Substitutions in a minibinder against a Perkinsus UBX domain-containing protein

A lone tyrosine was the only aromatic residue in the site studied here. It lay on a helix of a UBX domain-containing protein from Perkinsus, among small hydrophobic and charged side chains and close to an aspartate-rich loop. Nothing was measured for binding; every structure and effect described came from a structure prediction model.

The target sequence, possibly one domain of the protein, was: MSEAERLERETQWLRAMVDRETREVQDQEYLESLKADREREAQKQKREEEISDAAAKYVILKSSMKRKRESLPPEPEKGTPGRVEVAARLFNGKRVQRAFLDSEPVSDLYDWMDSELFNDHDRAAAATADDGVQDFTEADLNYRLVSRMPRRVFEREDKSMKDAGIENQIVLAAERIR

The starting design, a 67-residue minibinder that met the target with two helices, was: SIRLSPETKEALIKELRKILQRDYRPLRQMLEAAKARGDKKGQAIARMMIRQLLDAMEKIASRILAA

Modelled complex:
């Protein structure tokens, strides 16, 4: 066998090896692409289910907030015995206020604040909602109303505002729990 | 008036979830498609339709929960 024949055979062998290696790399890249596509689709489906669950919970929450607001007793007129003027700050610093009777439970104060927090969010979201996911959940109702100087924390409870020491006028802020 | 038990409330959430997966998912896909092609008018339409669906479902939930 001539030197030229040996060199040609070795060249053909090297070319075959390169061709096989190239096919193996291409095959592996295709398989990784398929795997990536399947993982992307699975994560998209999971996200869709989570968003649908959040939307369902938001709908129920909105309905609950309407009922809380509609169930509040009417505001007492100025001069009514036991009238308390409450001013409260929302999470974003906006101020809301309402009058109550000091005979009403502290839970009425929280029902009012829950509805105010939700309505402020829902109004803002109506103008800017993206993909339908709402950023207000039941976790945003995990807060306490606090006064300052001195600091007092008012719990969600059926105790009357009078028994909780809420009289005449009070300024509160909503503080998230964690 | 009738107050719903925690079990009844959870069953209502489950039924709303089924309806939202049927009717909400196509609207969300419409929104994502409009975003992908840069169609701001299409995005606004999809957002409006999503809001209308959520509002309609809230009215249904309010009537059931008030029962």
């Amino acid at each position: 066998m001539s030197e030229a024949e040996r060199l040609e055979r070795e060249t053909q062998w090297l070319r075959a090896m390169v061709d096989r290696e190239t096919r193996e790399v291409q095959d592996q890249e295709y398989l990784e692409s398929l795997k990536a596509d399947r993982e992307r689709e699975a994560q998209k489906q999971k996200r869709e289910e989570e968003i649908s669950d959040a939307a369902a919970k938001y709908v129920i929450l909105k309905s609950s907030m309407k009922r809380k607001r509609e169930s509040l007793p009417p505001e007492p007129e100025k001069g009514t015995p036991g009238r308390v003027e409450v001013a409260a700050r929302l999470f974003n610093g906006k101020r809301v206020q309402r009058a109550f009777l000091d005979s009403e439970p502290v839970s009425d104060l929280y029902d009012w604040m829950d509805s105010e927090l939700f309505n402020d969010h829902d109004r803002a979201a109506a103008a800017t909602a993206d993909d339908g996911v709402q950023d207000f959940t039941e976790a945003d109702l995990n807060y306490r109303l606090v006064s300052r100087m001195p600091r007092r924390v008012f719990e969600r409870e059926d105790k009357s505002m009078k028994d909780a020491g809420i009289e005449n006028q009070i300024v509160l802020a909503a503080e998230r729990i964690r | 008036s009738i107050r719903l038990s925690p079990e009844t409330k959870e069953a209502l959430i489950k039924e709303l979830r089924k309806i939202l997966q049927r009717d909400y998912r196509p609207l969300r896909q419409m929104l994502e498609a409009a975003k992908a092609r840069g169609d701001k008018k299409g995005q606004a339409i999809a957002r409006m339709m999503i809001r209308q669906l959520l509002d309609a479902m809230e009215k249904i939930a309010s009537r059931i929960l008030a029962a």

All substitutions were made in the binder. Each variant was built from and compared with the current lead, the best design up to that point, which at first was the starting design.

1. Our model suggested that Leu16Tyr hindered recognition of the target. Leu16, in the binder's first helix, had rested against target Ile60, but the variant could not be placed on the target with confidence. A larger ring with a polar hydroxyl may have fitted poorly into this aliphatic contact.

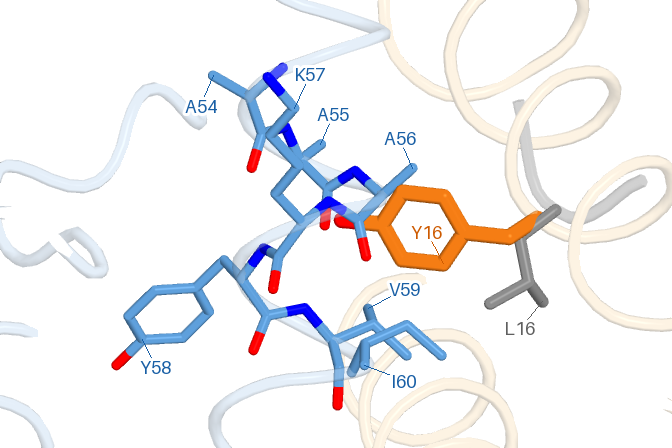
Leu16Tyr overlaid on the earlier pose near target Ala56, Val59 and Ile60, with the old side chain gray, the new one orange and target residues blue. Each close-up shows one of several predicted models, with close polar atoms joined by dashes; the text counts only contacts that most of the models share.

2. Tyr24Trp/Arg47Lys/Glu58Gly seemed to diminish predicted affinity. Tyr24 had lain against target Ile51, while in the second helix Arg47 had hydrogen-bonded to the backbone of target Ala129 and Glu58 had formed a salt bridge with target Lys66. No reliable pose remained. Added bulk, a shorter basic side chain or a helix-weakening glycine could each have contributed.

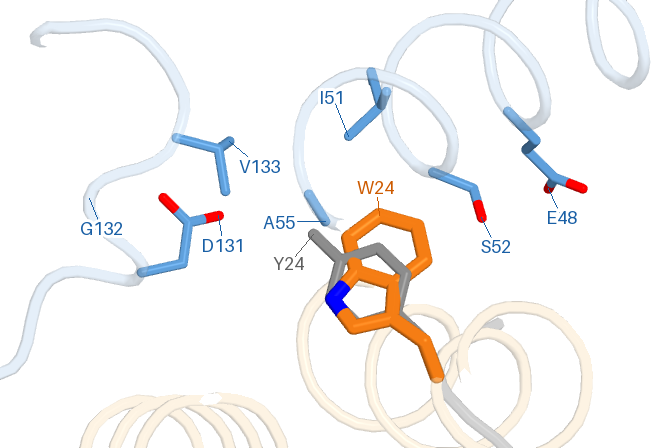
Tyr24Trp beside target Ile51, Ala55 and Val133.

3. The Arg28Asn/Leu54Phe variant was predicted to lose affinity. Arg28, in the first helix, had covered target Ile51 and paired with target Asp131; Leu54, in the second, had only grazed target Ala55 and Val59. Asparagine removed a charge and phenylalanine added bulk, but with the resulting pose uncertain, this variant alone could not separate their effects.

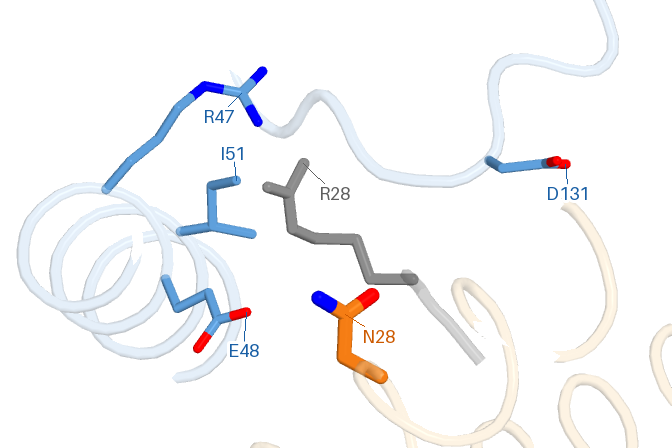
Arg28Asn near target Ile51 and Asp131.

4. Given Lys9Asn/Arg28Asn, the binder was expected to bind about as well as before. Position 9, previously without a stable contact, now brushed target Ile60. Asn28 lost the salt bridge to target Asp131 and only skimmed target Ile51, while binder Leu16 gained contact with target Val59. The bridge thus appeared dispensable here, making Leu54Phe the likelier cause of the preceding loss. The current lead was retained.

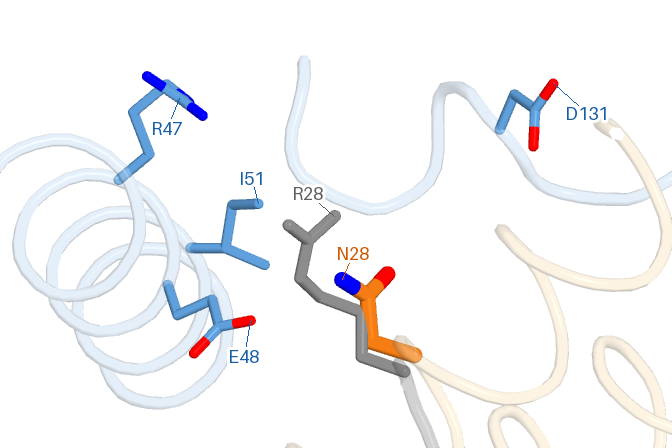
Arg28Asn with target Glu48, Ile51 and Asp131.

5. Ser62Trp made the binder a poorer partner for the target, as modelled. Ser62, late in the second helix, had made hydrogen bonds with target Ser63, one involving backbone. The tryptophan variant had no dependable placement, perhaps because a large, rigid indole was hard to accommodate among the polar side chains there.

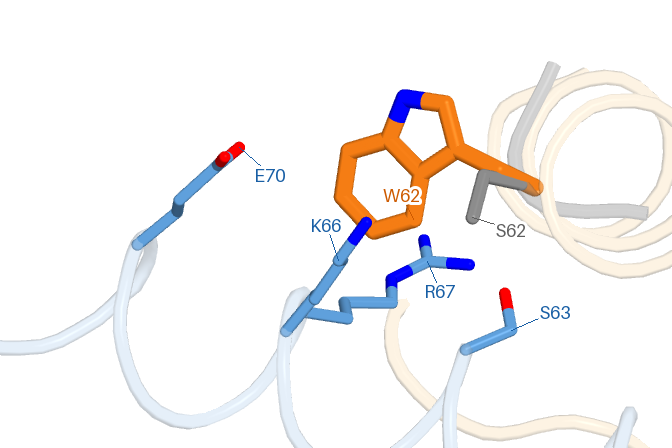
Ser62Trp facing target Ser63, Lys66 and Arg67.

6. The model suggested that Leu20Gln/Tyr24Phe/Ser62Thr impaired recognition. Leu20 had sat on target Ala55 and Ala56, Tyr24 on target Ile51, and Ser62 at target Ser63. The new complex was too uncertain to interpret. Putting a polar amide on the alanine patch was a plausible cost, although the two more conservative changes could not be excluded.

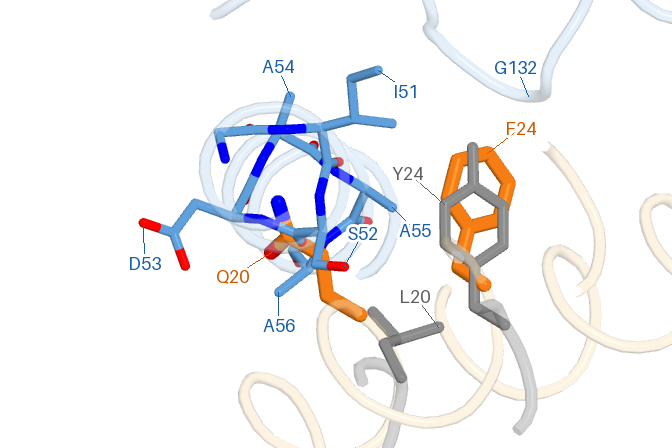
Leu20Gln and Tyr24Phe superimposed on the earlier pose, near target Ile51, Ala55 and Ala56.

7. Arg28Gln/Arg51Asp/Leu65Asn appeared to lower the computed affinity. Arg28 and Arg51 had formed salt bridges with target Asp131 and Asp122, respectively, and Leu65 had leaned on target Arg67. No convincing pose emerged. Reversing the charge at position 51 might have relieved repulsion from target Lys62, but it would also have set an acid against target Asp122; its share of the loss was not isolated.

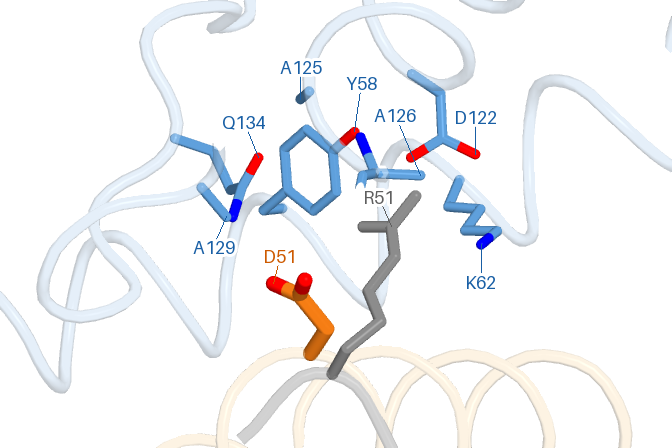
Arg51Asp overlaid on the earlier pose, with target Tyr58, Lys62 and Asp122.

8. The Leu31Tyr/Arg47Val variant was expected to lose affinity for the target. Leu31, in the first helix, had made no lasting contact, whereas Arg47 had reached target Ala129. The model could not settle on a complex. Valine may have been too short to reach the target loop, though the new ring at position 31 could also have interfered.

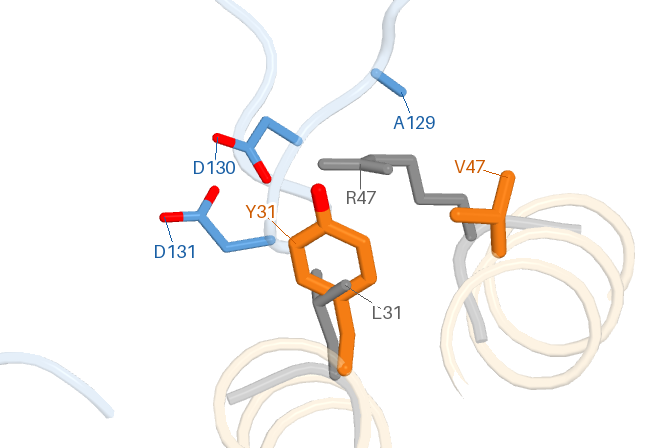
Leu31Tyr and Arg47Val superimposed on the earlier pose, beside target Ala129, Asp130 and Asp131.

9. With Glu58Val, the binder was predicted to bind less well. Glu58 had stretched across target Lys62 and Ser63 to pair with target Lys66, and without it the pose became unreliable. A short, branched, uncharged side chain presumably could not complement this basic stretch of the target helix.

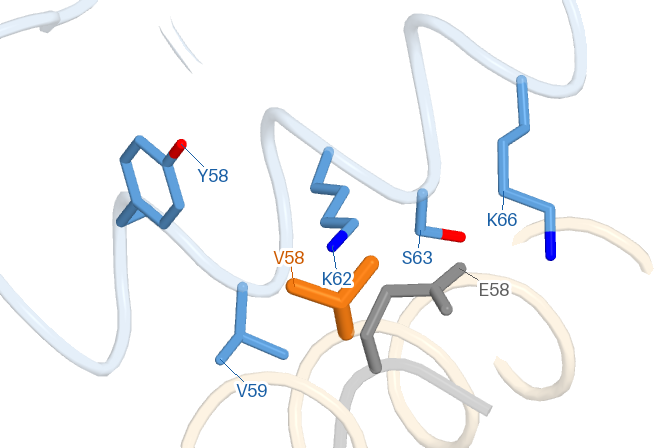
Glu58Val overlaid on the earlier pose, near target Lys62, Ser63 and Lys66.

10. Leu54Asn weakened the modelled binding. Leu54 had made only glancing contact with target Ala55 and Val59, yet the variant lacked a trustworthy pose, so direct contacts explained little. Taken with the phenylalanine variant, this hinted that a medium-sized aliphatic residue was useful here, possibly for holding the binder's own helices together.

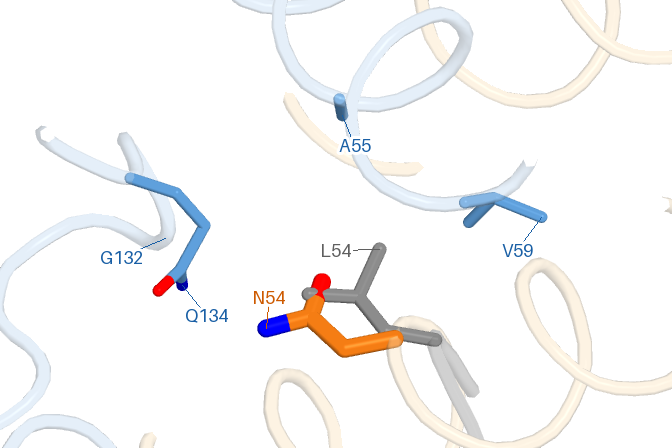
Leu54Asn superimposed on the earlier pose, facing target Ala55 and Val59.

11. Our model indicated that Leu20Thr/Ala61Gln hampered recognition. Leu20 had covered target Ala55 and Ala56, and Ala61, in the second helix, had lightly touched target Val59, Ile60 and Ser63. The variant was not docked with confidence. Threonine may have left the alanines underfilled, glutamine may have crowded a close approach, or both.

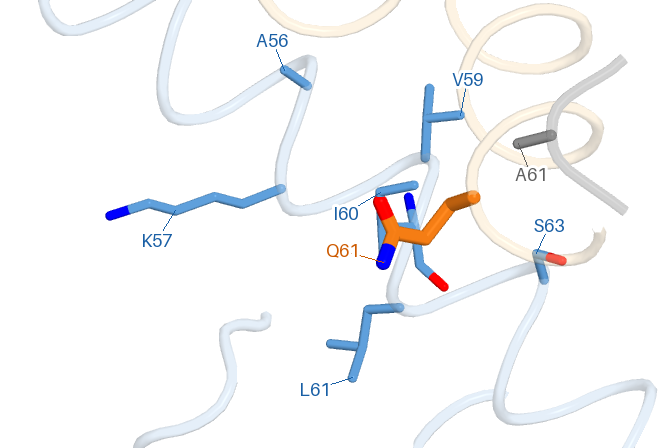
Ala61Gln overlaid on the earlier pose, near target Val59, Ile60 and Ser63.

12. Arg17Tyr/Arg51Asp seemed to reduce predicted affinity. Arg17, in the first helix, had lain over target Ala56 and paired with target Asp53, while Arg51 had paired with target Asp122. No credible pose was found. Both changes removed a positive charge opposite a target aspartate, suggesting an electrostatic cost that could not be assigned to either alone.

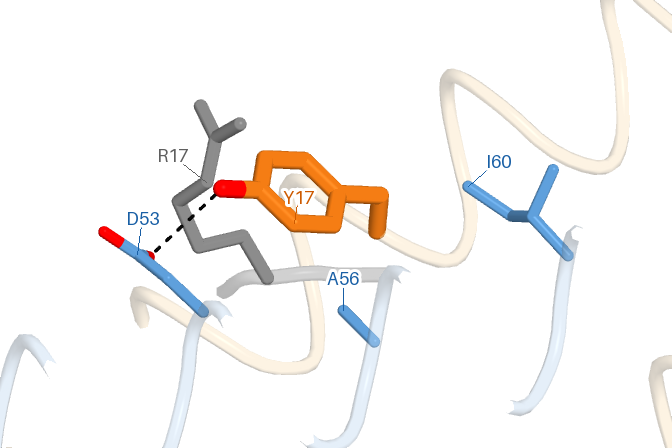
Arg17Tyr beside target Asp53, Ala56 and Ile60.

13. The Lys35Asn/Glu58His variant was predicted to keep roughly the affinity of the current lead. Position 35, in the first helix, had no stable contact before or after. The binder adopted another pose, however, in which His58 left target Lys62, Ser63 and Lys66 to rest on target Arg15 and hydrogen-bond to target Asp19. The tie therefore did not show that histidine suited the original site, and the variant was not carried forward.

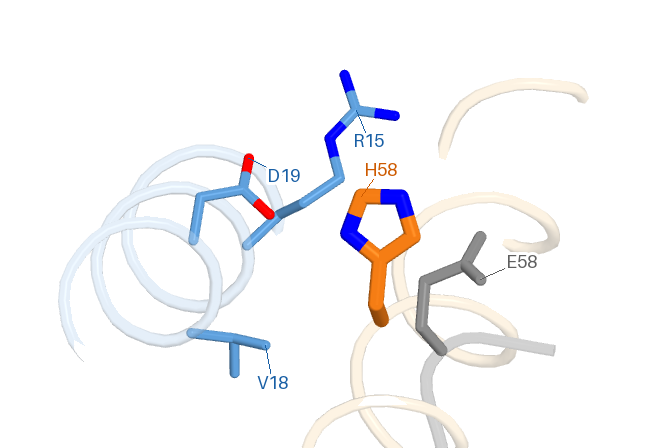
Glu58His with the old binder overlaid on the variant's pose, near target Arg15, Val18 and Asp19.

14. Given Gln21Arg/Lys35His, the binder was expected to bind far better. Gln21, in the first helix, had touched target Ser52; the longer, positively charged Arg21 formed a salt bridge with target Glu49. Elsewhere, binder Lys9 paired with target Glu138 and binder Leu16 gained target Ala56 and Val59, although binder Ser62 lost its backbone hydrogen bond. Since position 35 still made no lasting contact, arginine was the likelier source of the gain, but it was not tested alone. This variant became the current lead.

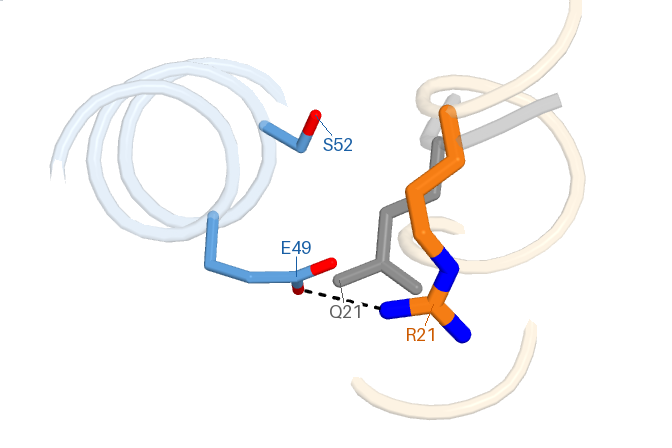
Gln21Arg facing target Glu49 and Ser52.

15. Arg25Pro made the binder a far stronger partner in the predictions. Arg25 had formed salt bridges with target Glu48 and Glu49; Pro25 instead nestled against target Glu48 and Ile51. Binder Arg21 added a salt bridge to target Glu48 and a hydrogen bond to target Gln45, while binder Leu16 and Arg17 lost close contact with target Ala56 and Asp53, respectively. Proline usually disrupts helices, but here its compact ring may have fitted the surface and left the acidic patch to Arg21. The substitution was kept.

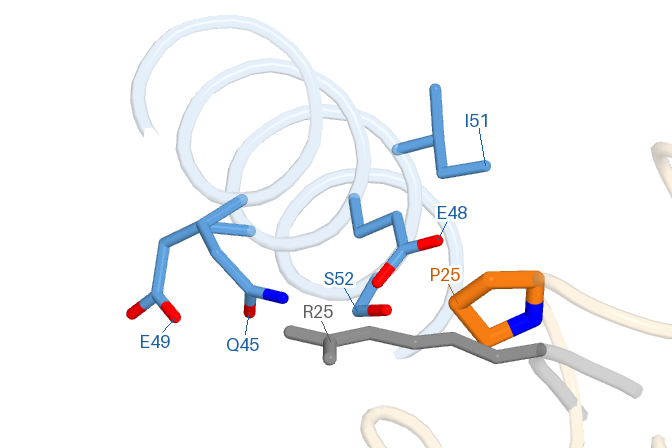
Arg25Pro among target Glu48, Glu49 and Ile51.

16. The model suggested that Ile2Val/Leu65Gln severely hindered recognition. Position 2, in the binder's opening loop, made no persistent contact with either side chain. Leu65 had lain against target Arg67, but the binder shifted to a different pose with Gln65 against target Glu8. Loss of a hydrophobic anchor at the end of the second helix was the more plausible cause, though it was not isolated.

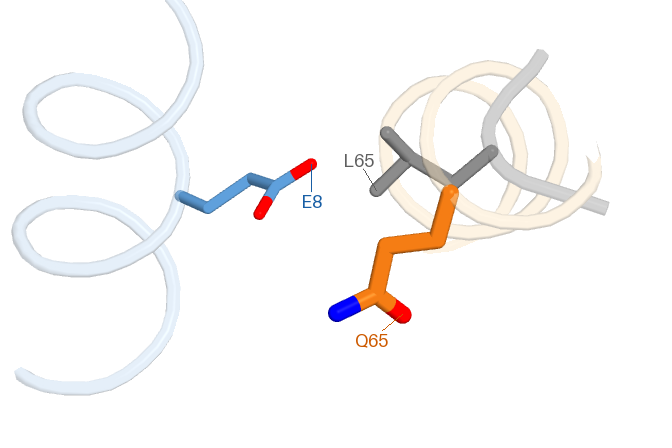
Leu65Gln with the old binder superimposed on the variant's pose, beside target Glu8.

17. Ser62Glu seemed to leave predicted affinity intact. The hydrogen bond to target Ser63 gave way to a salt bridge with target Lys66, but binder Glu58 lost its own bridge to that lysine, and Glu62 came near the like-charged target Glu70. Binder Pro25 also gained contact with target Ser52. The flexible glutamate apparently fitted but merely exchanged one ion pair for another, and the current lead stood.

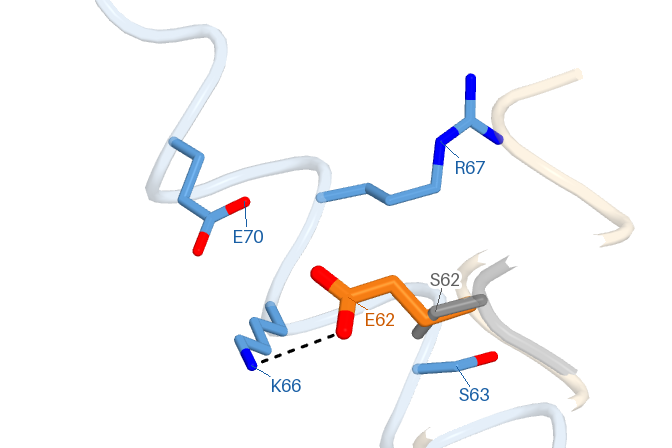
Ser62Glu near target Ser63, Lys66 and Glu70.

18. The Ile13Met/His35Lys/Arg47Tyr variant was predicted to gain affinity. Met13 settled against target Ile60, which Ile13 had by then only grazed, and the restored Lys35 paired with target Asp130, where His35 had made no stable contact. Arg47 had rested on target Ala129; Tyr47 spread over target Ala125, Ala126, Ala129, Asp130 and Asp131, plausibly because a flat ring suited this alanine-rich surface.

Binder Tyr24 and Leu31 also reached target Val133 and Asp131, respectively, and binder Gln43 hydrogen-bonded to the backbone of target Thr128. Salt bridges from binder Arg28 to target Asp130 and from binder Glu32 to target Arg47 were lost, as was a hydrogen bond from binder Ser62 to target Ser63. No single substitution could be credited, and all were kept.

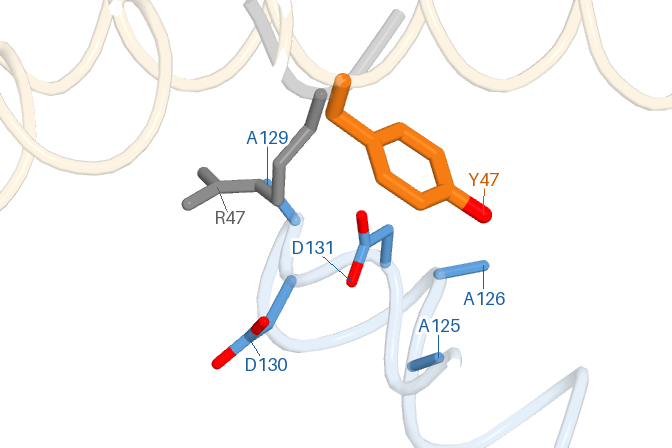
Arg47Tyr with target Ala125, Ala126, Ala129, Asp130 and Asp131.

This last variant was the best overall, with a confidently modelled interface and far better predicted binding than the starting design. It differed from the start by Ile13Met/Gln21Arg/Arg25Pro/Arg47Tyr.

Its sequence was: SIRLSPETKEALMKELRKILRRDYPPLRQMLEAAKARGDKKGQAIAYMMIRQLLDAMEKIASRILAA

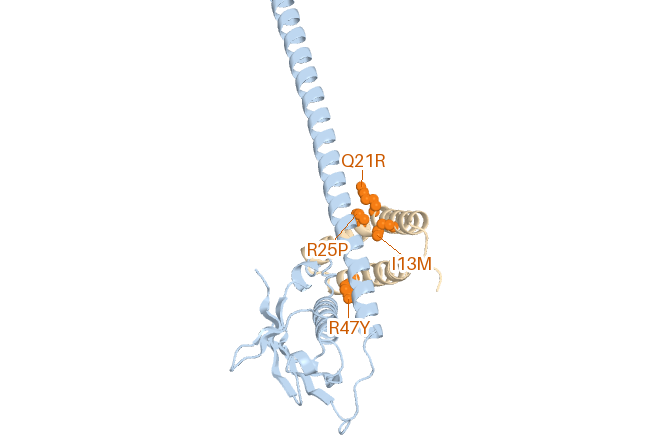
The whole final complex, with the target pale blue, the binder pale orange and side chains that differ from the start as orange spheres.

The predictions favored a hydrophobic binder face along target Ile51, Ala55, Ala56, Val59 and Ile60. This was supplied by methionine at 13, leucines at 16, 20 and 54, tyrosine at 24, proline at 25, methionine at 57 and a small alanine at 61, with Leu65 extending the face to target Arg67. Tyrosine at 47 covered the target's alanine-rich stretch. Of the retained changes, only the proline was shown to help on its own.

Around this core, the predictions favored complementary charge: binder Arg21 for target Glu48 and Glu49, binder Lys35 for target Asp130, binder Arg51 for target Asp122, and binder Asp55 and Glu58 for target Lys62 and Lys66. Binder Arg28 paired with target Asp131 but appeared replaceable, and a further acid at 62 added nothing.

The clearest things to avoid were large aromatics at binder positions 16 and 62, asparagine at 54 and valine at 58. Polar residues at 20 or 65 and aspartate at 51 were also disfavored, although only in combination with other substitutions.